# A nanobody against the helical surface of a P-II protein

The nanobody covered parts of two helices and an adjoining loop on nitrogen regulatory protein P-II from Leptonema illini, a patch of aliphatic side chains bordered by charged ones. All structures and binding outcomes described here were computed by a prediction model, not measured.

Target sequence: MKKIEAYIRPFKLEELKKELLALGVSELRFFPVQEWSEVHVQEFYRGTVFEVDFVTRTVLMLLVEDEAVERVIRVIQNLCSTGSRQESGEGDGRVLVIPVEREVRL

Starting nanobody: EVQLVESGGGLVQAGGSLGLSCSASGLTVDMGLMGWYRQAPGKQREFVARINIIGRLEYADTVKGRFTISRDNAKNTVYLQMNSLKPEDTAVYYCSSRQSATSYYWGQGTLVTVSS

Computed backbone of the complex, before any changes:
Amino acid sequence: MKKIEAYIRPFKLEELKKELLALGVSELRFFPVQEWSEVHVQEFYRGTVFEVDFVTRTVLMLLVEDEAVERVIRVIQNLCSTGSRQESGEGDGRVLVIPVEREVRL
Amino acid sequence: EVQLVESGGGLVQAGGSLGLSCSASGLTVDMGLMGWYRQAPGKQREFVARINIIGRLEYADTVKGRFTISRDNAKNTVYLQMNSLKPEDTAVYYCSSRQSATSYYWGQGTLVTVSS
């Protein structure tokens, strides 16, 4: 069993949620995160340096069986990636596939 | 062109078993919410069983423990195994597929008659 963590642009959440629900995936968790990175945008205008702080992402989380991982990733990629032409790797987010050793239901 | 074609319907004695198949073309069964519904004469169509994109199964309470949905991705086919059949299971059984929020498909149906 795997946990999928999808870091997506916030405005994609409703469309992705709608499509996953249409495909019968109803146990979804999501929360906002801020991805901080120290990015020096060195624009010298009269000695001034500007710094870009962070970007807001939405994390969508779900548990899947191993055999379903690639199917779910394809759904996420189809809806949340702008393609290979531009900043797709950096600007669109990422998906983590995390092994789950054990689930205990309460 | 999307097609869902049910087969395996027929006449069976109460307490017997029957297996239905739904062959798909123009879509892939593993990328959709696949299901079985049934409609008895004079009744509304009712949910029977579903299998979702992550492999989770759902059954109507009236068939739980007697019916089993499955899929074979290599054959692009969905199955409904029906055991311990009762006369009230008599209906036309329809295969369904939801491939997206806006794409929903139905088969033509296959008749199952359970005699007492």

Numbering runs sequentially along each chain, without an antibody scheme. Initially, the binder's CDR1 lay against target Leu23, Gly24, Arg71 and Arg74. CDR2 reached from target Leu23, Gly24 and Val25 across to Val64, Ala68 and Arg71, while CDR3 met target Lys18, Glu19 and Ala22. Each variant was made from the best design so far, called the parent.

## CDR1 and CDR2 between target Leu23 and Arg71

Gly32→Asp with Gly55→Thr gave a large predicted loss. Binder Gly32 had only grazed target Leu23, and Gly55 had no steady partner, yet the variant could not be placed reliably. Glycine allows tight turns and close approach, so either side chain may have disturbed its loop.

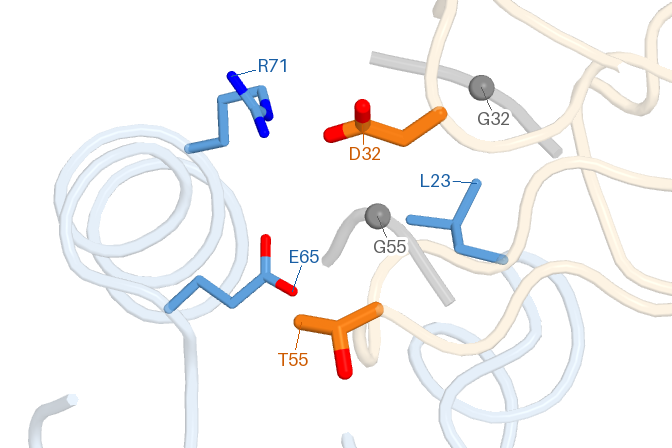
Gly32→Asp and Gly55→Thr overlaid on the parent's pose, with old side chains gray, new ones orange, and target Leu23, Glu65 and Arg71 blue. These views use one predicted model apiece and draw its polar contacts as dashes; some don't hold up in repeat predictions, and the text doesn't count them.

Ile54→Leu with Ser103→Ala came out ahead in the prediction, and both edits were kept. Binder Ile54 had rested against target Val64 and Ala68, whereas leucine met Val25 and Val64. Position 103 made no lasting contact either way, so a better fit of leucine's branching to this nonpolar patch is the likelier explanation.

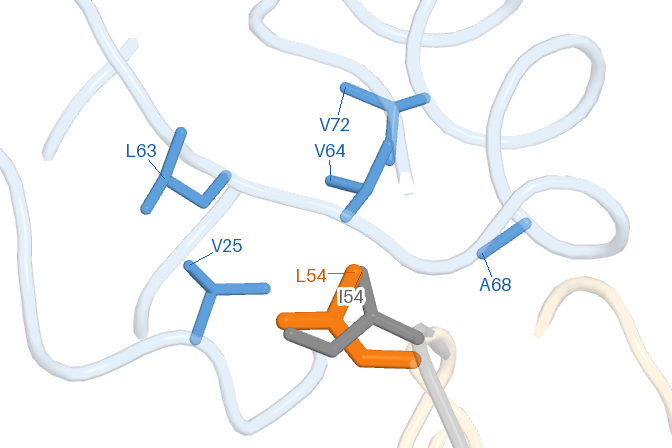
Ile54→Leu beside target Val25, Val64 and Ala68.

With Ile53→Ser and Leu54→Trp, predicted binding was sharply reduced, and no dependable arrangement emerged. Binder Ile53 had lain against target Leu23 and Arg71, hydrogen bonding to both through its backbone. Serine probably gave up useful nonpolar surface, while tryptophan may have crowded target Val25 and Val64.

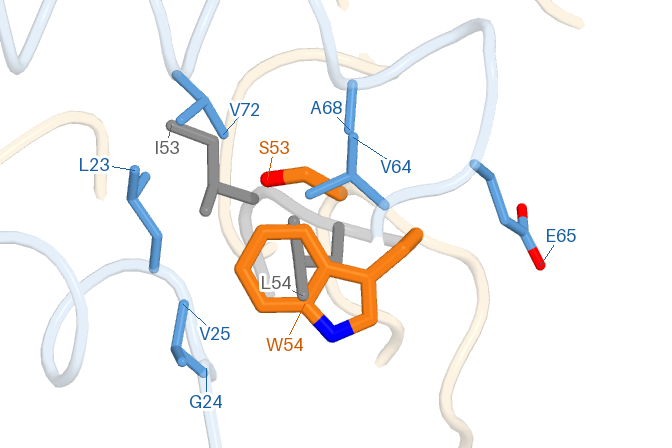
Ile53→Ser and Leu54→Trp near target Leu23, Val25, Val64 and Ala68.

Asp30→Glu and Arg56→Lys improved the modelled interface and were carried forward. Binder Asp30 had touched target Arg71 and made a backbone hydrogen bond to it. Glutamate kept the contact and replaced that bond with a salt bridge, plausibly because its extra methylene brought the carboxylate within reach. Binder Lys56 gave up only a marginal contact with target Glu27.

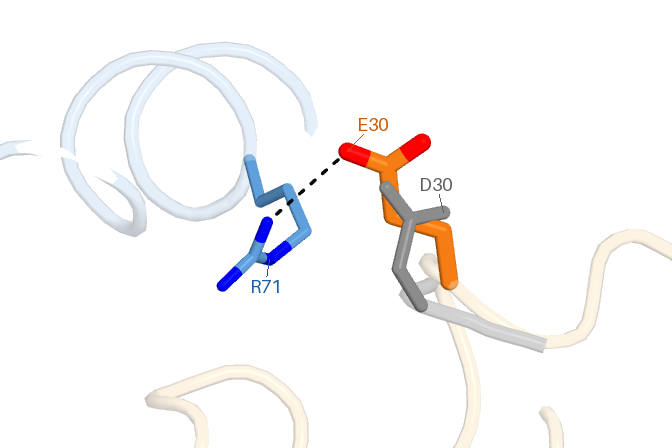
Asp30→Glu next to target Arg71.

Met31→Pro with Asn52→Phe was predicted to be very harmful, leaving the binder's position uncertain. Binder Met31 had leaned on target Arg71 and Arg74, and Asn52 had hydrogen bonded to the backbone of target Gly24. Phenylalanine cannot make that bond, and proline lacks methionine's reach and flexibility, so either could have been responsible.

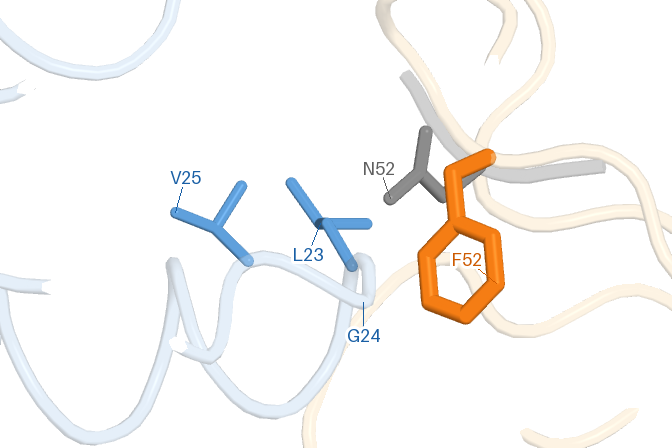
Asn52→Phe superimposed on the parent's pose by target Leu23, Gly24 and Val25.

The variant carrying Leu54→Phe and Ser100→Gly fell far behind in the prediction and had no trustworthy placement. In this parent, binder Leu54 nestled among target Val25, Val64 and Ala68, where a rigid ring may not fit. Binder Ser100 had only skimmed target Glu19, Ala22 and Leu23, although glycine could have loosened CDR3.

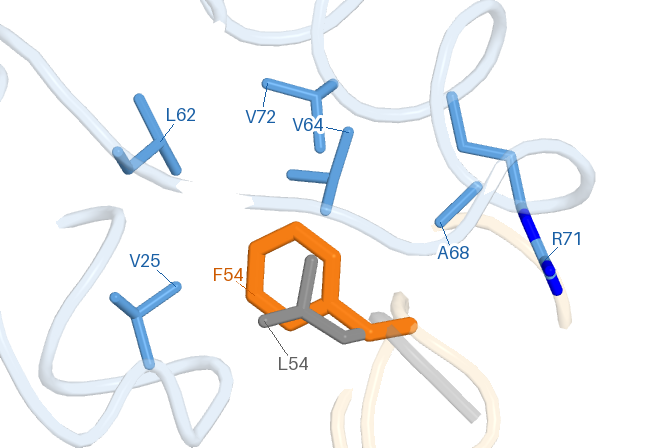
Leu54→Phe among target Val25, Val64, Ala68 and Val72.

Met31→Leu with Leu54→Ile brought a large predicted loss, and the complex became uncertain. Branched leucine may have followed target Arg71 and Arg74 less well than flexible methionine. Isoleucine had been accommodated at binder position 54 in the starting design, which casts some suspicion on position 31, but the edits were not separated.

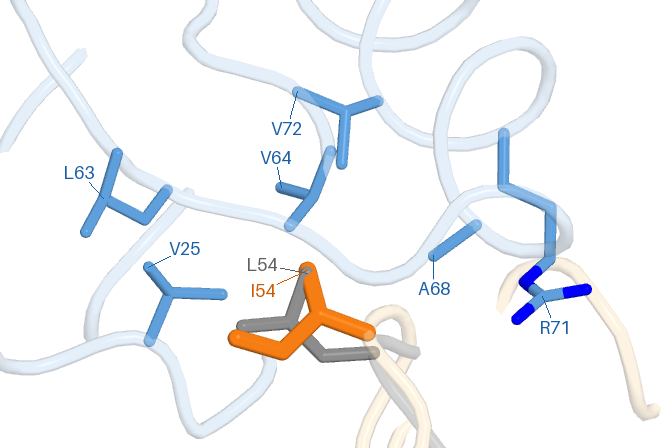
Leu54→Ile facing target Val25, Val64, Ala68 and Arg71.

## CDR3 and CDR2 around target Ala22 to Gly24

Gln99→Arg and Tyr104→Leu left predicted binding essentially unchanged, so the parent stayed. Binder residue 99 brushed target Leu23 before and after, and residue 104 had no steady contact. Both seemed too peripheral for these edits to matter.

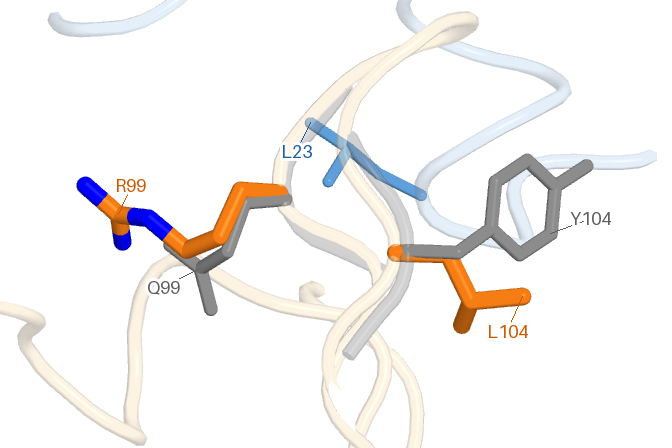
Gln99→Arg and Tyr104→Leu with target Leu23.

After Arg98→Phe and Ser100→Glu, the modelled interface deteriorated badly, with no convincing binding mode left. Binder Arg98 had pressed against target Ala22, a fit that a stiff ring might not reproduce. Glutamate at binder position 100 may also have been repelled by nearby target Glu19.

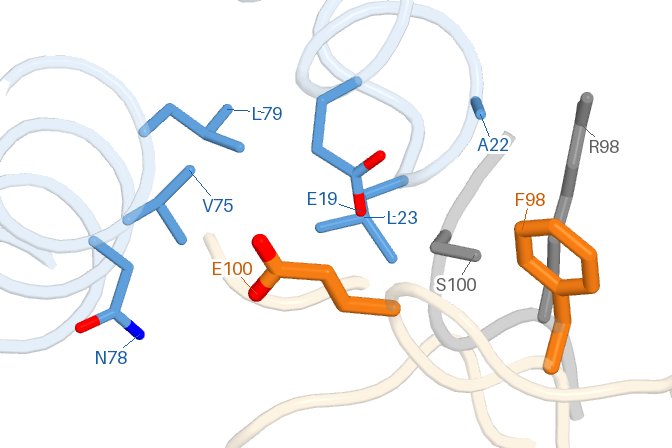
Arg98→Phe and Ser100→Glu near target Glu19, Ala22 and Leu23.

Ile53→Arg with Leu54→Pro greatly reduced predicted binding, and the binder could not be positioned with confidence. The old side chains had covered target Leu23, Val25, Val64 and Ala68. Arginine would bring charge into that hydrophobic patch, close to target Arg71, and proline could distort the backbone that hydrogen bonded to target Leu23.

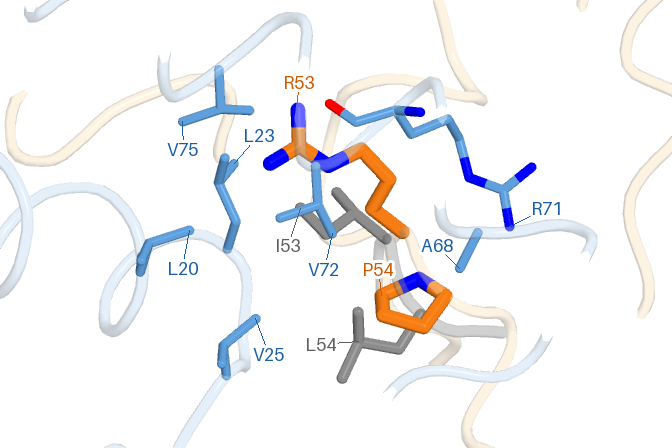
Ile53→Arg and Leu54→Pro overlaid on the parent's pose near target Leu23, Val25, Ala68 and Arg71.

Asn52→Asp with Arg98→Lys came out behind in the prediction. Binder Asp52 still touched target Gly24 but lost the hydrogen bond to its backbone, perhaps because aspartate lacks the amide donor. Lys98 preserved the contact with target Ala22. A new salt bridge between binder Glu30 and target Arg74 apparently did not compensate.

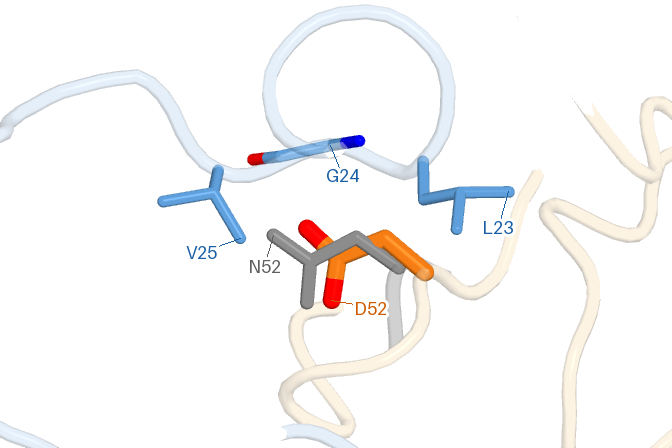
Asn52→Asp beside target Leu23, Gly24 and Val25.

Leu57→Pro with Tyr104→Leu was predicted to be harmless, though it offered no gain and was not kept. Neither binder position engaged the target steadily before or after, which may explain why even proline was tolerated.

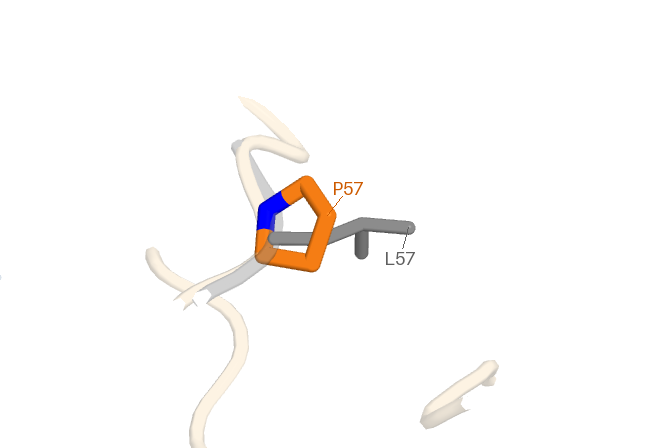
Leu57→Pro, with no target residue close enough to draw.

Pairing Asn52→Ile with Arg98→Glu produced a heavy predicted loss and no reliable complex. Isoleucine could not replace the side-chain hydrogen bond to target Gly24. Glutamate reversed the charge of the binder residue that had rested on target Ala22, possibly an unfavorable change on a helix that also carries Glu19.

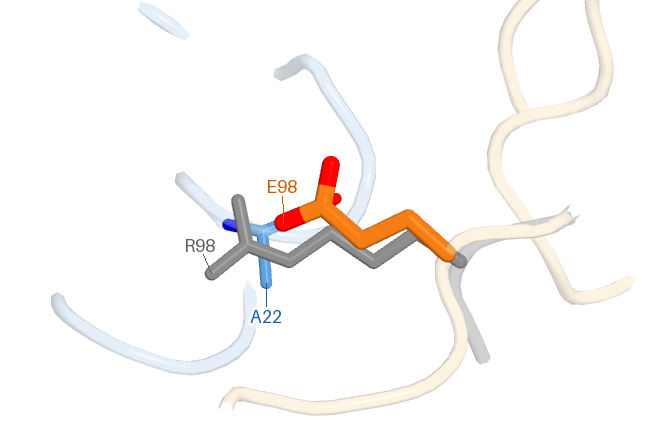
Arg98→Glu laid onto the parent's pose beside target Ala22.

## The rim and the hydrophobic patch between the helices

Leu33→Phe with Gly55→Leu came out far behind in the prediction. Binder Phe33 touched target Leu23 and Gly24 as leucine had, and Leu55 traded a faint contact with target Arg71 for packing against Glu67. Meanwhile, binder Ala101 lost its contact with target Lys18, suggesting that the added bulk shifted the nanobody.

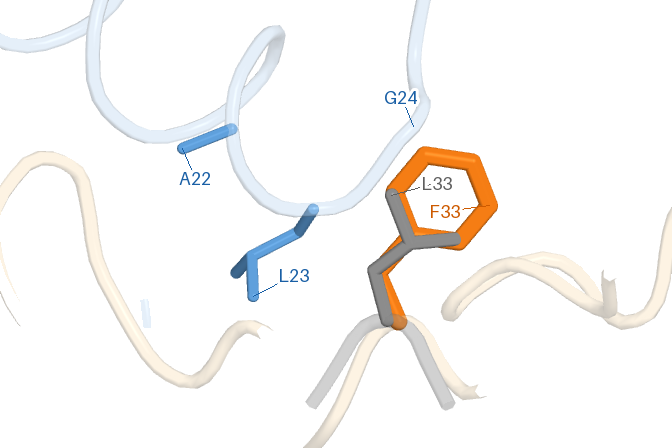
Leu33→Phe against target Ala22, Leu23 and Gly24.

Leu54→Ile with Ala101→Val was predicted to be strongly harmful. Binder Ile54 retained target Val25, Val64 and Ala68. Val101 kept the contact with target Lys18 and the backbone hydrogen bond to Glu19, and added packing against Glu19. These contacts do not explain the loss.

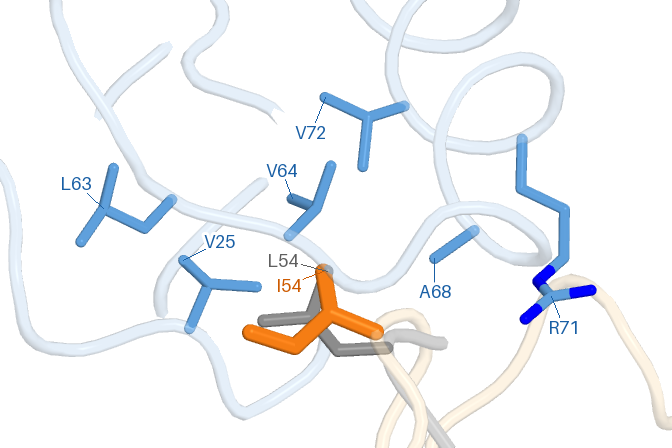
Leu54→Ile surrounded by target Val25, Val64, Ala68 and Val72.

Ile53→Leu with Tyr104→Glu yielded a predicted gain and became the parent. Binder Leu53 kept the backbone hydrogen bonds to target Leu23 and Arg71, while its packing spread from Leu23 to include Val25, Arg71, Val72 and Val75. Leucine branches farther from the backbone and probably filled the space between the helices better. Binder Glu104 found no steady partner, though its contribution cannot be excluded.

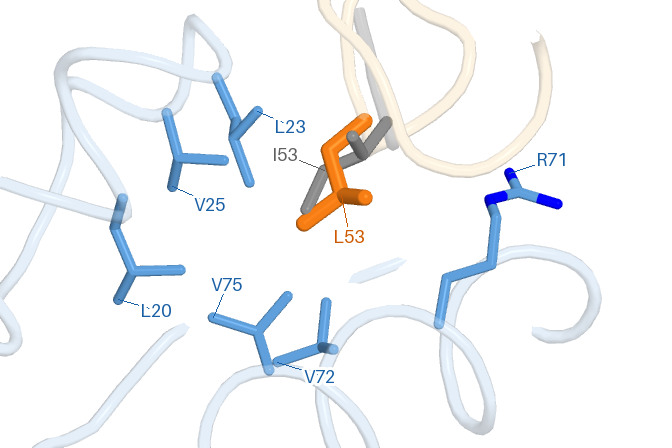
Ile53→Leu among target Leu23, Val25, Arg71, Val72 and Val75.

With Leu53→Glu and Ser100→His, the modelled interface deteriorated severely and the binder's placement became doubtful. Burying a carboxylate among the target leucine and valines that had surrounded binder Leu53 would probably be costly. Histidine may also have crowded target Glu19, Ala22 and Leu23, which serine had scarcely reached.

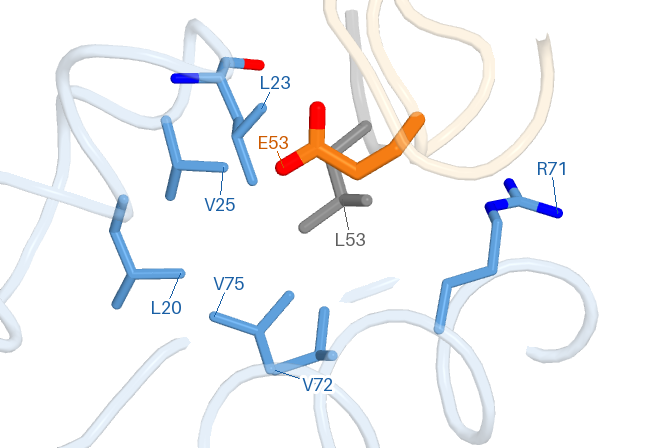
Leu53→Glu superimposed on the parent's pose near target Leu23, Val25, Val72 and Val75.

Glu30→Thr with Leu53→Trp caused a large predicted loss, with no credible docked arrangement. Threonine could not maintain the salt bridge to target Arg71, and tryptophan was probably too large for the space leucine had occupied.

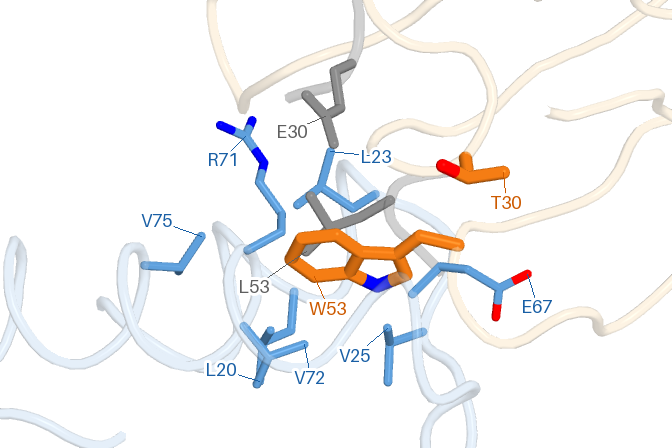
Glu30→Thr and Leu53→Trp near target Leu23, Val25, Arg71 and Val75.

## What this surface wants from a binder

The best design carried Asp30→Glu, Ile53→Leu, Ile54→Leu, Arg56→Lys, Ser103→Ala and Tyr104→Glu. It came out far ahead of the start in the prediction, with a confidently modelled interface.

Final sequence: EVQLVESGGGLVQAGGSLGLSCSASGLTVEMGLMGWYRQAPGKQREFVARINLLGKLEYADTVKGRFTISRDNAKNTVYLQMNSLKPEDTAVYYCSSRQSATAEYWGQGTLVTVSS

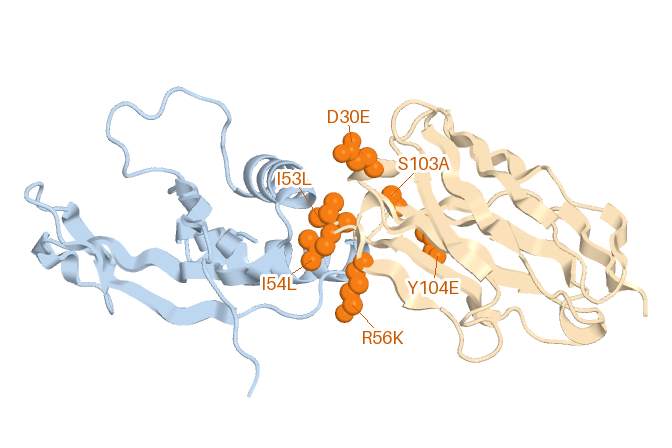
The final complex, with the target pale blue, the binder pale orange and side chains that differ from the start as orange spheres.

The predictions favor medium-sized aliphatic side chains at the center: binder Leu53 among target Leu23, Val25, Val72 and Val75, and Leu54 against target Val25, Val64 and Ala68. Around them, they favor a long acidic side chain at binder position 30 for target Arg71, flexible Met31 along target Arg71 and Arg74, and the Asn52 amide for the backbone of target Gly24. Binder Leu33, Arg98 and small Ala101 completed the interface from target Lys18 to Gly24. The binder's own framework Arg71 remained near target Arg71, a like-charge pairing that no variant edited.

Because the edits came in pairs, these preferences are inferences. The predictions argue against aromatic, polar or charged residues at binder position 53, rings at 54, loss of the amide at 52, and replacement of Gly32 or Gly55. Binder positions 57, 99 and 104 appear to offer the most freedom.